Biochemist: The target is a bacterial addiction module toxin of the HicA family.

Its sequence: MPLKPLPFREVKRKLEAAGFEEVSQKGSHVKFAKIIDEGIRTAIVPNKREISIGTLGSILRQAGISIEEFEIL

The starting nanobody, numbered sequentially like the target: EVQLVESGGGLVQAGGSLRLSCAASGFDYDDFFYGWYRQAPGKQRVVVASIFSEGSSLYSNSVKGRFTISRDNAKNTVYLQMNSLKPEDTAVYYCAKMDDGGTVITGLSSAYWGQGTQVTVSS

Folding the sequences together gives this model.
Amino acid sequence: MPLKPLPFREVKRKLEAAGFEEVSQKGSHVKFAKIIDEGIRTAIVPNKREISIGTLGSILRQAGISIEEFEIL
Amino acid sequence: EVQLVESGGGLVQAGGSLRLSCAASGFDYDDFFYGWYRQAPGKQRVVVASIFSEGSSLYSNSVKGRFTISRDNAKNTVYLQMNSLKPEDTAVYYCAKMDDGGTVITGLSSAYWGQGTQVTVSS
Repeated sequence: MPLKPLPFREVKRKLEAAGFEEVSQKGSHVKFAKIIDEGIRTAIVPNKREISIGTLGSILRQAGISIEEFEIL
Repeated sequence: EVQLVESGGGLVQAGGSLRLSCAASGFDYDDFFYGWYRQAPGKQRVVVASIFSEGSSLYSNSVKGRFTISRDNAKNTVYLQMNSLKPEDTAVYYCAKMDDGGTVITGLSSAYWGQGTQVTVSS
């Protein structure tokens, strides 16, 4: 149940499973994007071996993904 | 004064091509990105393609490989090259400016959408 730190590779995999695709990278930050209904969601993910719980929370808010959804991805 | 003016629509046979243009004025911010939307009769307006401020692009699955979005910053113009057109591409096409905050677009009133440009693809 609780969110835990994850490597970039696993966060990328989960975002892609949710329909996001990697669209660009600026430095160590990778932009993911997904077309939804009448708009676009974007999420910025640092390319790190360990992404902290706090950073994951921000990514999920950007992506519009609940913790519950993210856990099962 | 914020304006987006679409042009380049028309009637074309299936398999044909059209290039849409979106002339933008009154925008002061580099962090915005642009998109093309379309609205088929009786349907909701949906995203077709977008181009981000850094130049990367995103396409709906229905148009990937057929449509190409681009921008000419010197002319403040965004383009949509539409190839291999199908009857289901028939719609009014709108250009829009999108918020780069990861939120569904809410920043432009109906006054900024313009009138759109009709694309009709005959079989």

Structural biologist: Every structure and binding effect here, however believable, is computed rather than measured.

Biochemist: The first round is Ser56Tyr in the nanobody's CDR2, where serine only grazes target Val23 and Ser24. What happens?

Structural biologist: Predicted affinity holds level, so the starting design stays as the reference, the best so far. Tyrosine lies against target Glu21 and Val23 and hydrogen-bonds to Glu21. However, binder Glu54 loses its salt bridge to target Lys31, and binder Leu58 leaves target Ile40, which may offset the gain.

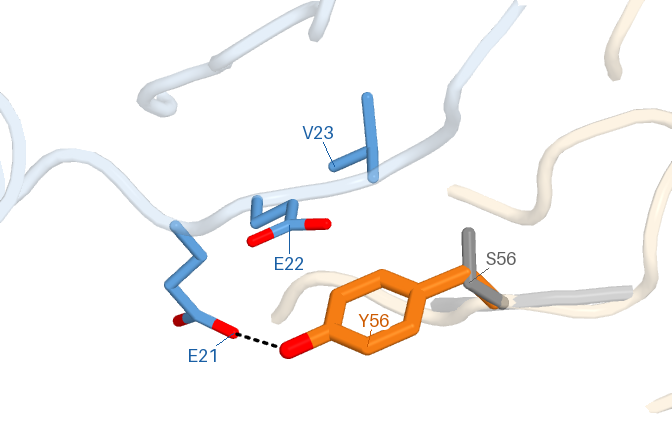
Ser56Tyr by target Glu21, Glu22 and Val23, with the old binder overlaid on the new pose, the old side chain gray, the new orange and the target blue. The close-ups each come from a single predicted structure, whose polar contacts are dashed; the discussion ignores those that don't recur across predictions.

Biochemist: Leu58 in CDR2 rests against target Glu21, Ala33, Lys34, Ile35 and Ile40. What about Leu58Arg?

Structural biologist: Computed binding goes down sharply. No reliable pose emerges, so I can only infer that this largely hydrophobic patch accommodates a charged side chain poorly.

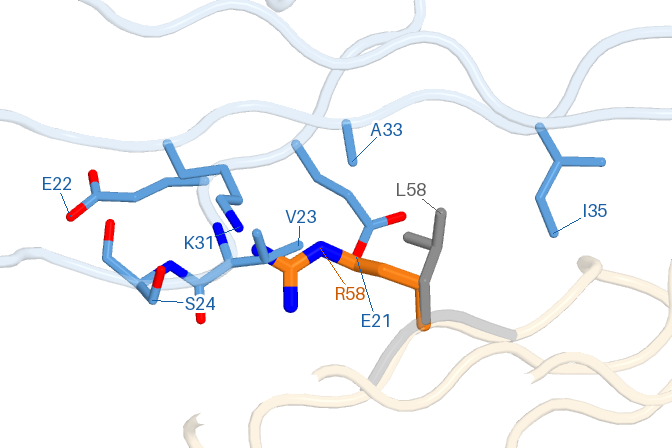
Leu58Arg overlaid on the earlier pose, near target Glu21, Val23, Ala33 and Ile35.

Biochemist: And Ser50Ile? That CDR2 serine hardly reaches target Ile40.

Structural biologist: Predicted affinity is essentially unchanged. Isoleucine does meet Ile40, but binder Leu58 and Met98 lose contact with it, so the swap may merely redistribute the packing.

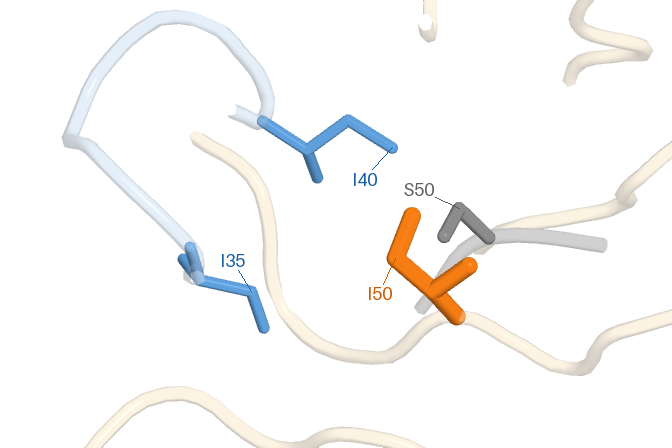
Ser50Ile beside target Ile35 and Ile40.

Biochemist: Back at binder Ser56, on the fringe of target Val23 and Ser24, what does Ser56Asp do?

Structural biologist: It is predicted to impair binding. There is no trustworthy pose to inspect, though repulsion between aspartate and the nearby target Glu21 is plausible.

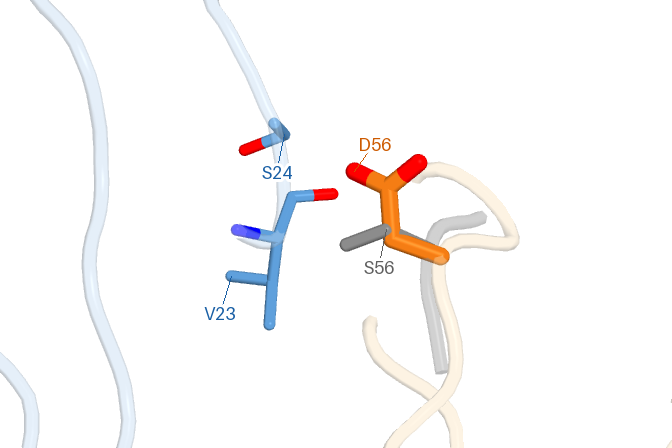
Ser56Asp with target Val23 and Ser24.

Biochemist: In CDR3, Gly102 just brushes target Thr42. How does Gly102Gln fare?

Structural biologist: Computed binding stays about where it was. The glutamine hydrogen-bonds to Thr42 through its backbone, so its side chain seems to add little.

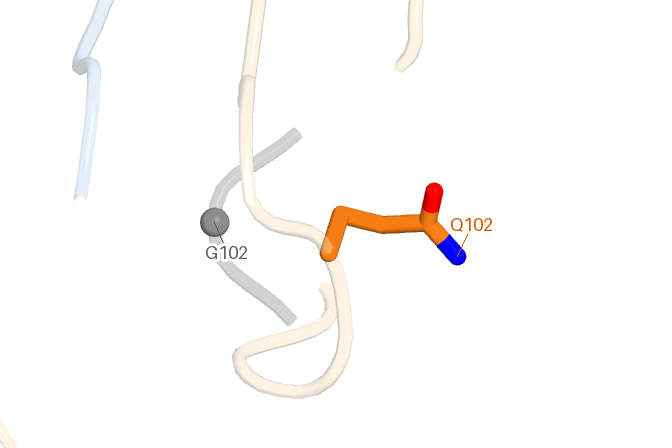
Gly102Gln, with the old binder overlaid on the new pose and no target residue near enough to draw.

Biochemist: What if that glycine at the edge of target Thr42 takes a charge, with Gly102Arg?

Structural biologist: Predicted affinity again shows no real change. The same backbone bond appears, and binder Val104 meets target Arg41, while the salt bridge from binder Glu54 is lost. Side-chain identity appears to matter little here.

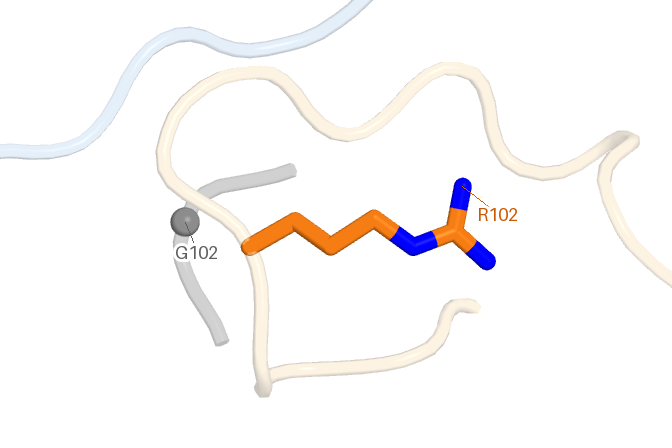
Gly102Arg, with the old binder overlaid on the new pose and no target residue within drawing range.

Biochemist: Next is Ser50Leu, replacing the serine that scarcely contacts target Ile40.

Structural biologist: Predicted affinity rises, and this becomes the reference. Leucine nestles against both Ile35 and Ile40 of the target. The pose shifts, bringing binder Phe52, Ser56 and Leu58 onto target Val23, while binder Glu54 and Lys64 lose their salt bridges. Leucine branches farther from the backbone than isoleucine, which may let it span a hydrophobic patch that its isomer only partly covers.

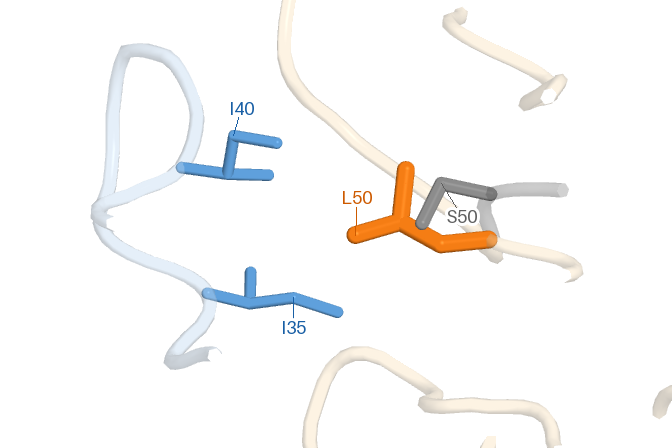
Ser50Leu beside target Ile35 and Ile40.

Biochemist: With Leu50 in place, binder Ser56 touches target Val23 and hydrogen-bonds to its backbone. What does Ser56Tyr do now?

Structural biologist: Computed binding goes up, so the reference now carries Leu50 and Tyr56. The ring lies across target Glu21 and Val23, with a hydrogen bond to Glu21. These are the contacts it makes in the first round, but this time nothing is lost elsewhere, which probably explains the difference.

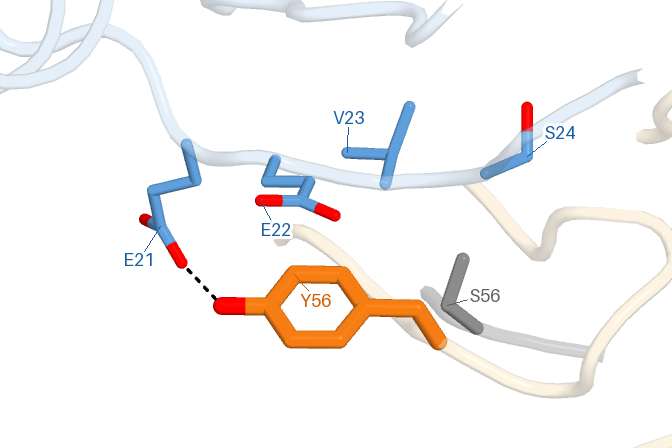
Ser56Tyr along target Glu21 through Ser24.

Biochemist: Phe52 in CDR2 sits against target Val23, Lys31 and Ala33. How does Phe52Met compare?

Structural biologist: Predicted affinity falls steeply. Methionine keeps only Val23, the pose moves, and binder Tyr56 loses its hydrogen bond to target Glu21. The broad, rigid ring probably braces the interface in a way a flexible chain cannot.

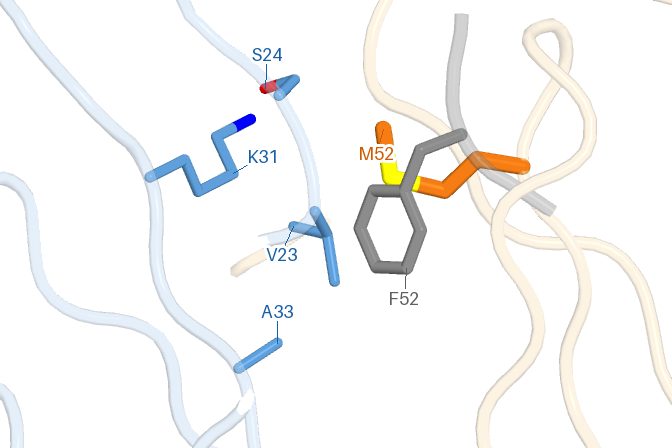
Phe52Met among target Val23, Ser24, Lys31 and Ala33.

Biochemist: Glu54, also in CDR2, now just leans on target Ser24. What comes of Glu54Ser?

Structural biologist: The swap is predicted to improve binding, and it joins the reference. Serine keeps the Ser24 contact and adds a hydrogen bond to the backbone of target Val23. With the glutamate's salt bridge already gone, a short hydroxyl side chain seems better matched to this strand.

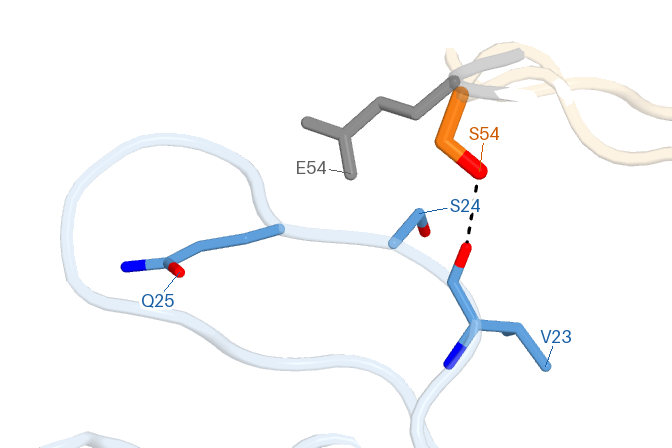
Glu54Ser near target Val23, Ser24 and Gln25.

Biochemist: Binder Tyr56 covers target Glu21 and Val23 and hydrogen-bonds to Glu21. What about Tyr56Phe?

Structural biologist: Computed binding goes down. Phenylalanine preserves the packing but lacks the hydroxyl, which suggests that the hydrogen bond itself contributes.

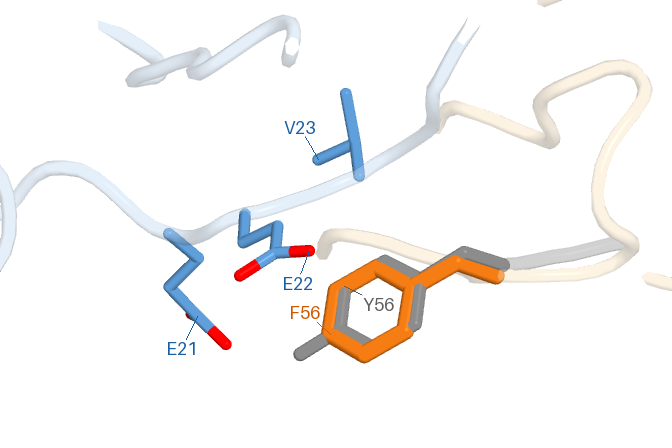
Tyr56Phe by target Glu21, Glu22 and Val23.

Biochemist: Tyr59 in CDR2 makes only glancing contact with target Ile35. What does Tyr59Met give?

Structural biologist: Predicted affinity falls. Methionine is just as peripheral, so its own contacts don't explain this. The effect may be indirect, since framework Val47 loses target Ile40 and binder Phe52 loses target Lys31.

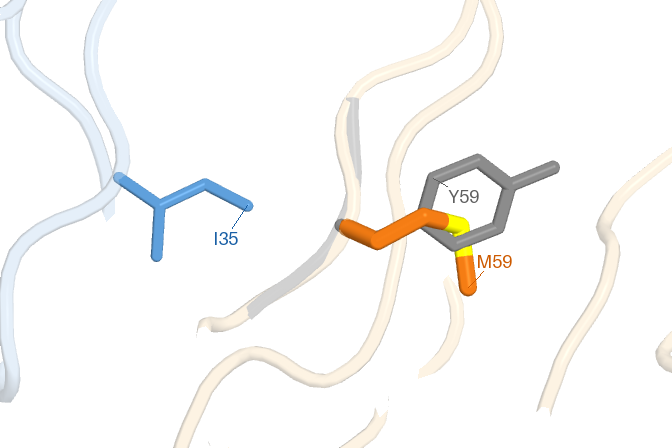
Tyr59Met near target Ile35.

Biochemist: Binder Ser54 touches target Ser24 and bonds to the Val23 backbone. How does Ser54Arg turn out?

Structural biologist: It is predicted to impair binding severely. Arginine gives up those contacts and merely skims target Gln25, while binder Gly101 loses its backbone hydrogen bond to target Thr42. Like glutamate, arginine is probably too long for serine's role, and its charge may be unwelcome near target Lys31.

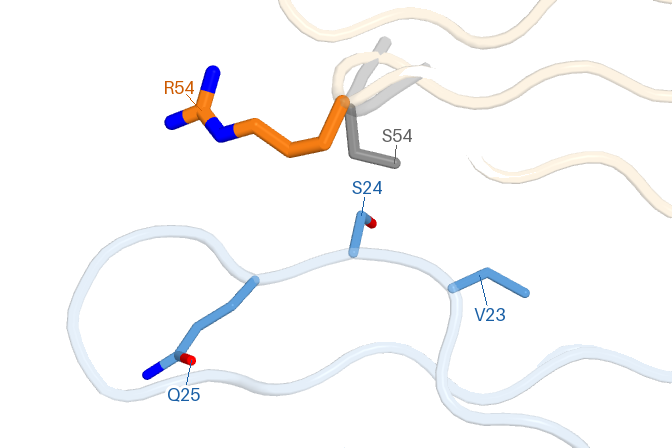
Ser54Arg near target Val23, Ser24 and Gln25.

Biochemist: And Tyr56Glu, replacing the ring that lies on target Val23 and bonds to target Glu21?

Structural biologist: Computed binding goes down a long way. Glutamate retains only Val23, and binder Phe52 and Met98 lose target Lys31 and Ile40, respectively. Placing an acid beside Glu21 likely adds repulsion to the loss of the ring, consistent with the aspartate round.

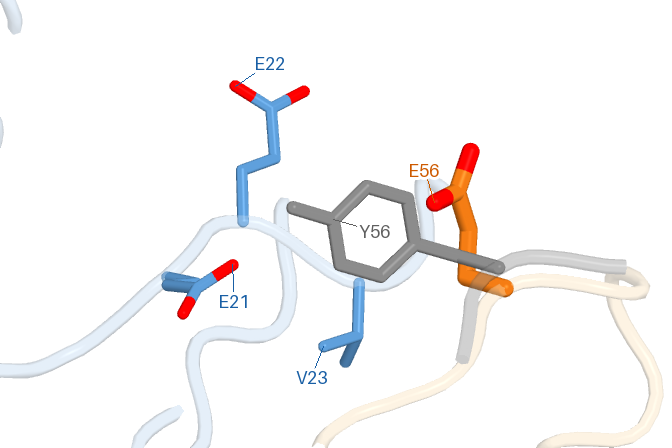
Tyr56Glu by target Glu21, Glu22 and Val23.

Biochemist: In CDR3, Asp100 holds target Lys31 through a salt bridge and a backbone hydrogen bond. What happens with Asp100Ser?

Structural biologist: Predicted affinity is about the same, so the reference keeps aspartate. Serine retains the backbone bond and replaces the salt bridge with a hydrogen bond, while binder Asp30 pairs with target Lys26. A neutral polar partner may suffice for Lys31, or the new pair may compensate.

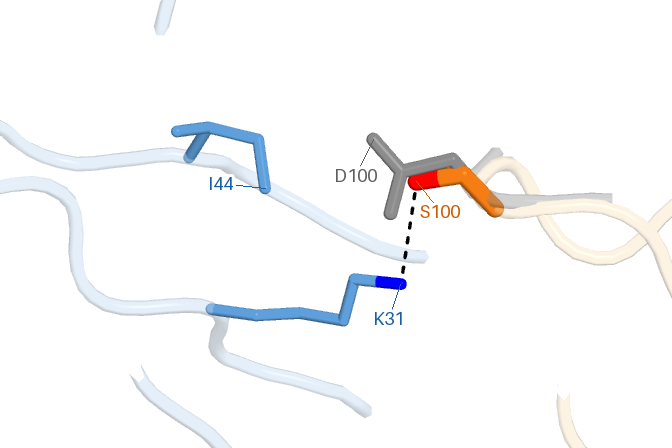
Asp100Ser with target Lys31 and Ile44.

Biochemist: Phe33 in CDR1 rests on target Ile40. What is the effect of Phe33Trp?

Structural biologist: That swap is predicted to impair binding. Tryptophan contacts target Lys31 and Thr42 instead. Binder Phe52 loses its contact with Lys31, binder Asp100 its salt bridge, and binder Met98 its contact with Ile40, so the larger ring probably crowds its neighbours.

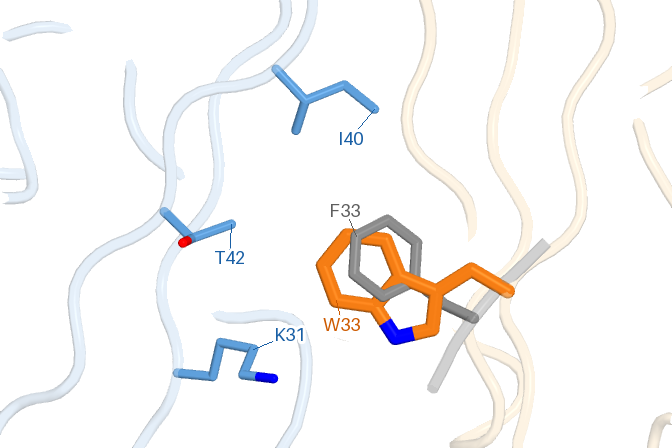
Phe33Trp among target Lys31, Ile40 and Thr42.

Biochemist: What about Tyr56Ala, at the tyrosine spanning target Glu21 and Val23?

Structural biologist: Here predicted affinity falls. Alanine still touches Val23 but is apparently too short to engage Glu21, and it has no side-chain hydrogen bond to offer.

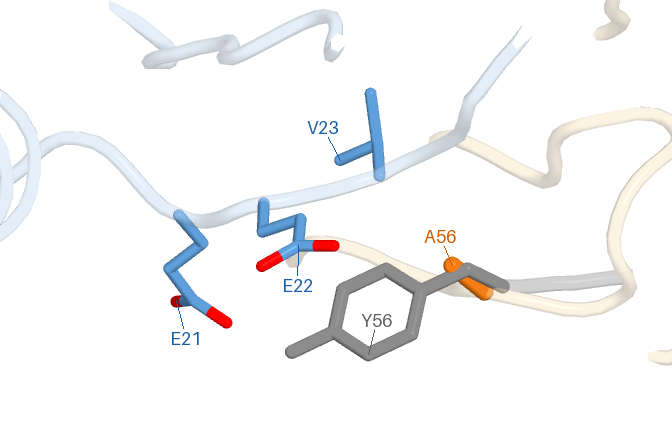
Tyr56Ala by target Glu21, Glu22 and Val23.

Biochemist: That tyrosine's hydrogen-bond partner is target Glu21. How does Tyr56Arg do?

Structural biologist: Computed binding goes down. Arginine forms a salt bridge with Glu21, bonds to the backbone of target Glu22 and touches target Val23, so its local contacts don't account for the result. The cost may lie in ordering a flexible side chain, or in the bond lost between binder Gly101 and target Thr42.

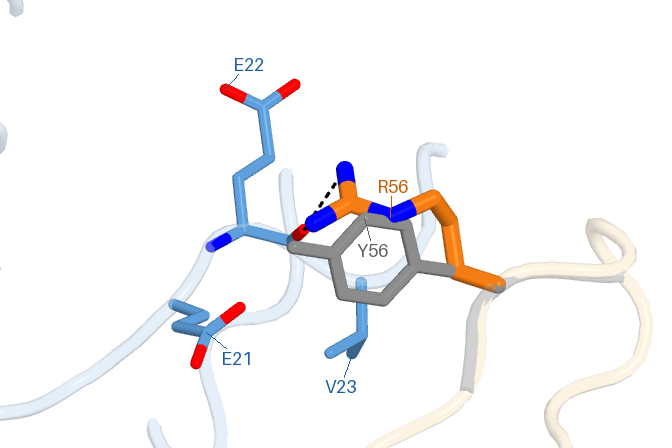
Tyr56Arg by target Glu21, Glu22 and Val23.

Biochemist: Binder Leu50 lies against target Ile35 and Ile40. What does the reversion Leu50Ser do?

Structural biologist: With serine restored, predicted affinity falls. It hardly reaches Ile40, and binder Asp100 and Gly101 lose their backbone hydrogen bonds to target Lys31 and Thr42. Leucine seems both to cover the hydrophobic patch and to help seat CDR3.

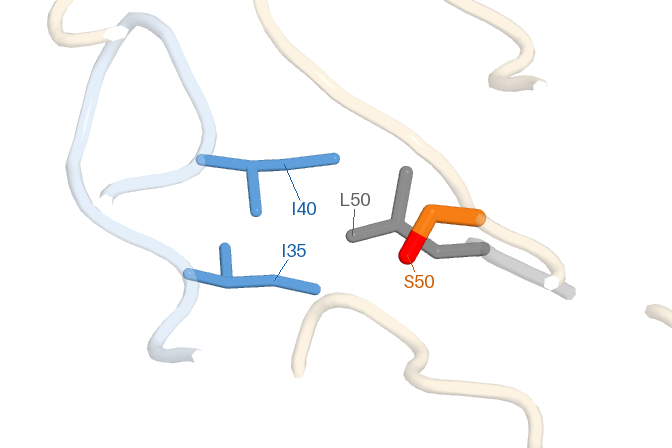
Leu50Ser beside target Ile35 and Ile40.

Biochemist: Which design comes out best overall?

Structural biologist: The one carrying Ser50Leu, Glu54Ser and Ser56Tyr. Its predicted binding is far better than the starting design's, though confidence in the modelled interface is moderate.

Its sequence: EVQLVESGGGLVQAGGSLRLSCAASGFDYDDFFYGWYRQAPGKQRVVVALIFSSGYSLYSNSVKGRFTISRDNAKNTVYLQMNSLKPEDTAVYYCAKMDDGGTVITGLSSAYWGQGTQVTVSS

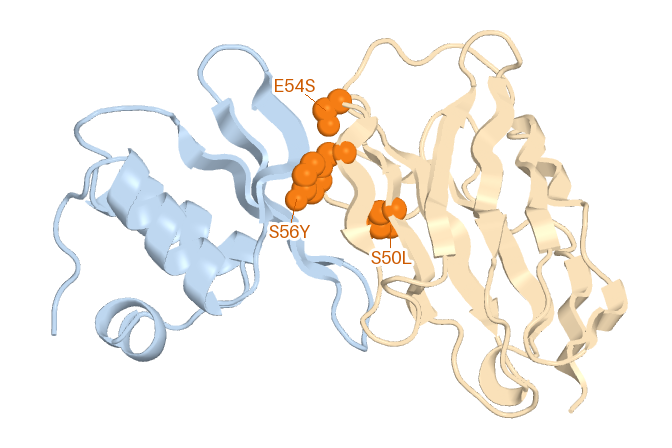
The whole final complex, with the target pale blue, the binder pale orange and the side chains that differ from the start as orange spheres.

Biochemist: So what does this target want from a binder?

Structural biologist: The predictions favor hydrophobic cover over its strand residues Val23, Ala33, Ile35 and Ile40. CDR2 supplies much of it, with leucines at 50 and 58 and a phenylalanine ring at 52, while binder Phe33, Val47 and Met98 gather around target Ile40.

Around that core, they favor well-placed polar groups. Binder position 56 does best with tyrosine, whose ring and hydroxyl both engage target Glu21, although its benefit appears only once Leu50 is present. Binder position 54 suits a small serine that can bond to the target's Val23 backbone. CDR3 contributes backbone hydrogen bonds to target Lys31 and Thr42, and tolerates the side chains tried at 100 and 102.

On the binder, the predictions argue against acids at 56, arginine at 54, 56 or 58, a bulkier ring at 33, and methionine in place of the aromatics at 52 and 59. Overall, they favor side chains that fit this surface while leaving their neighbours' contacts intact.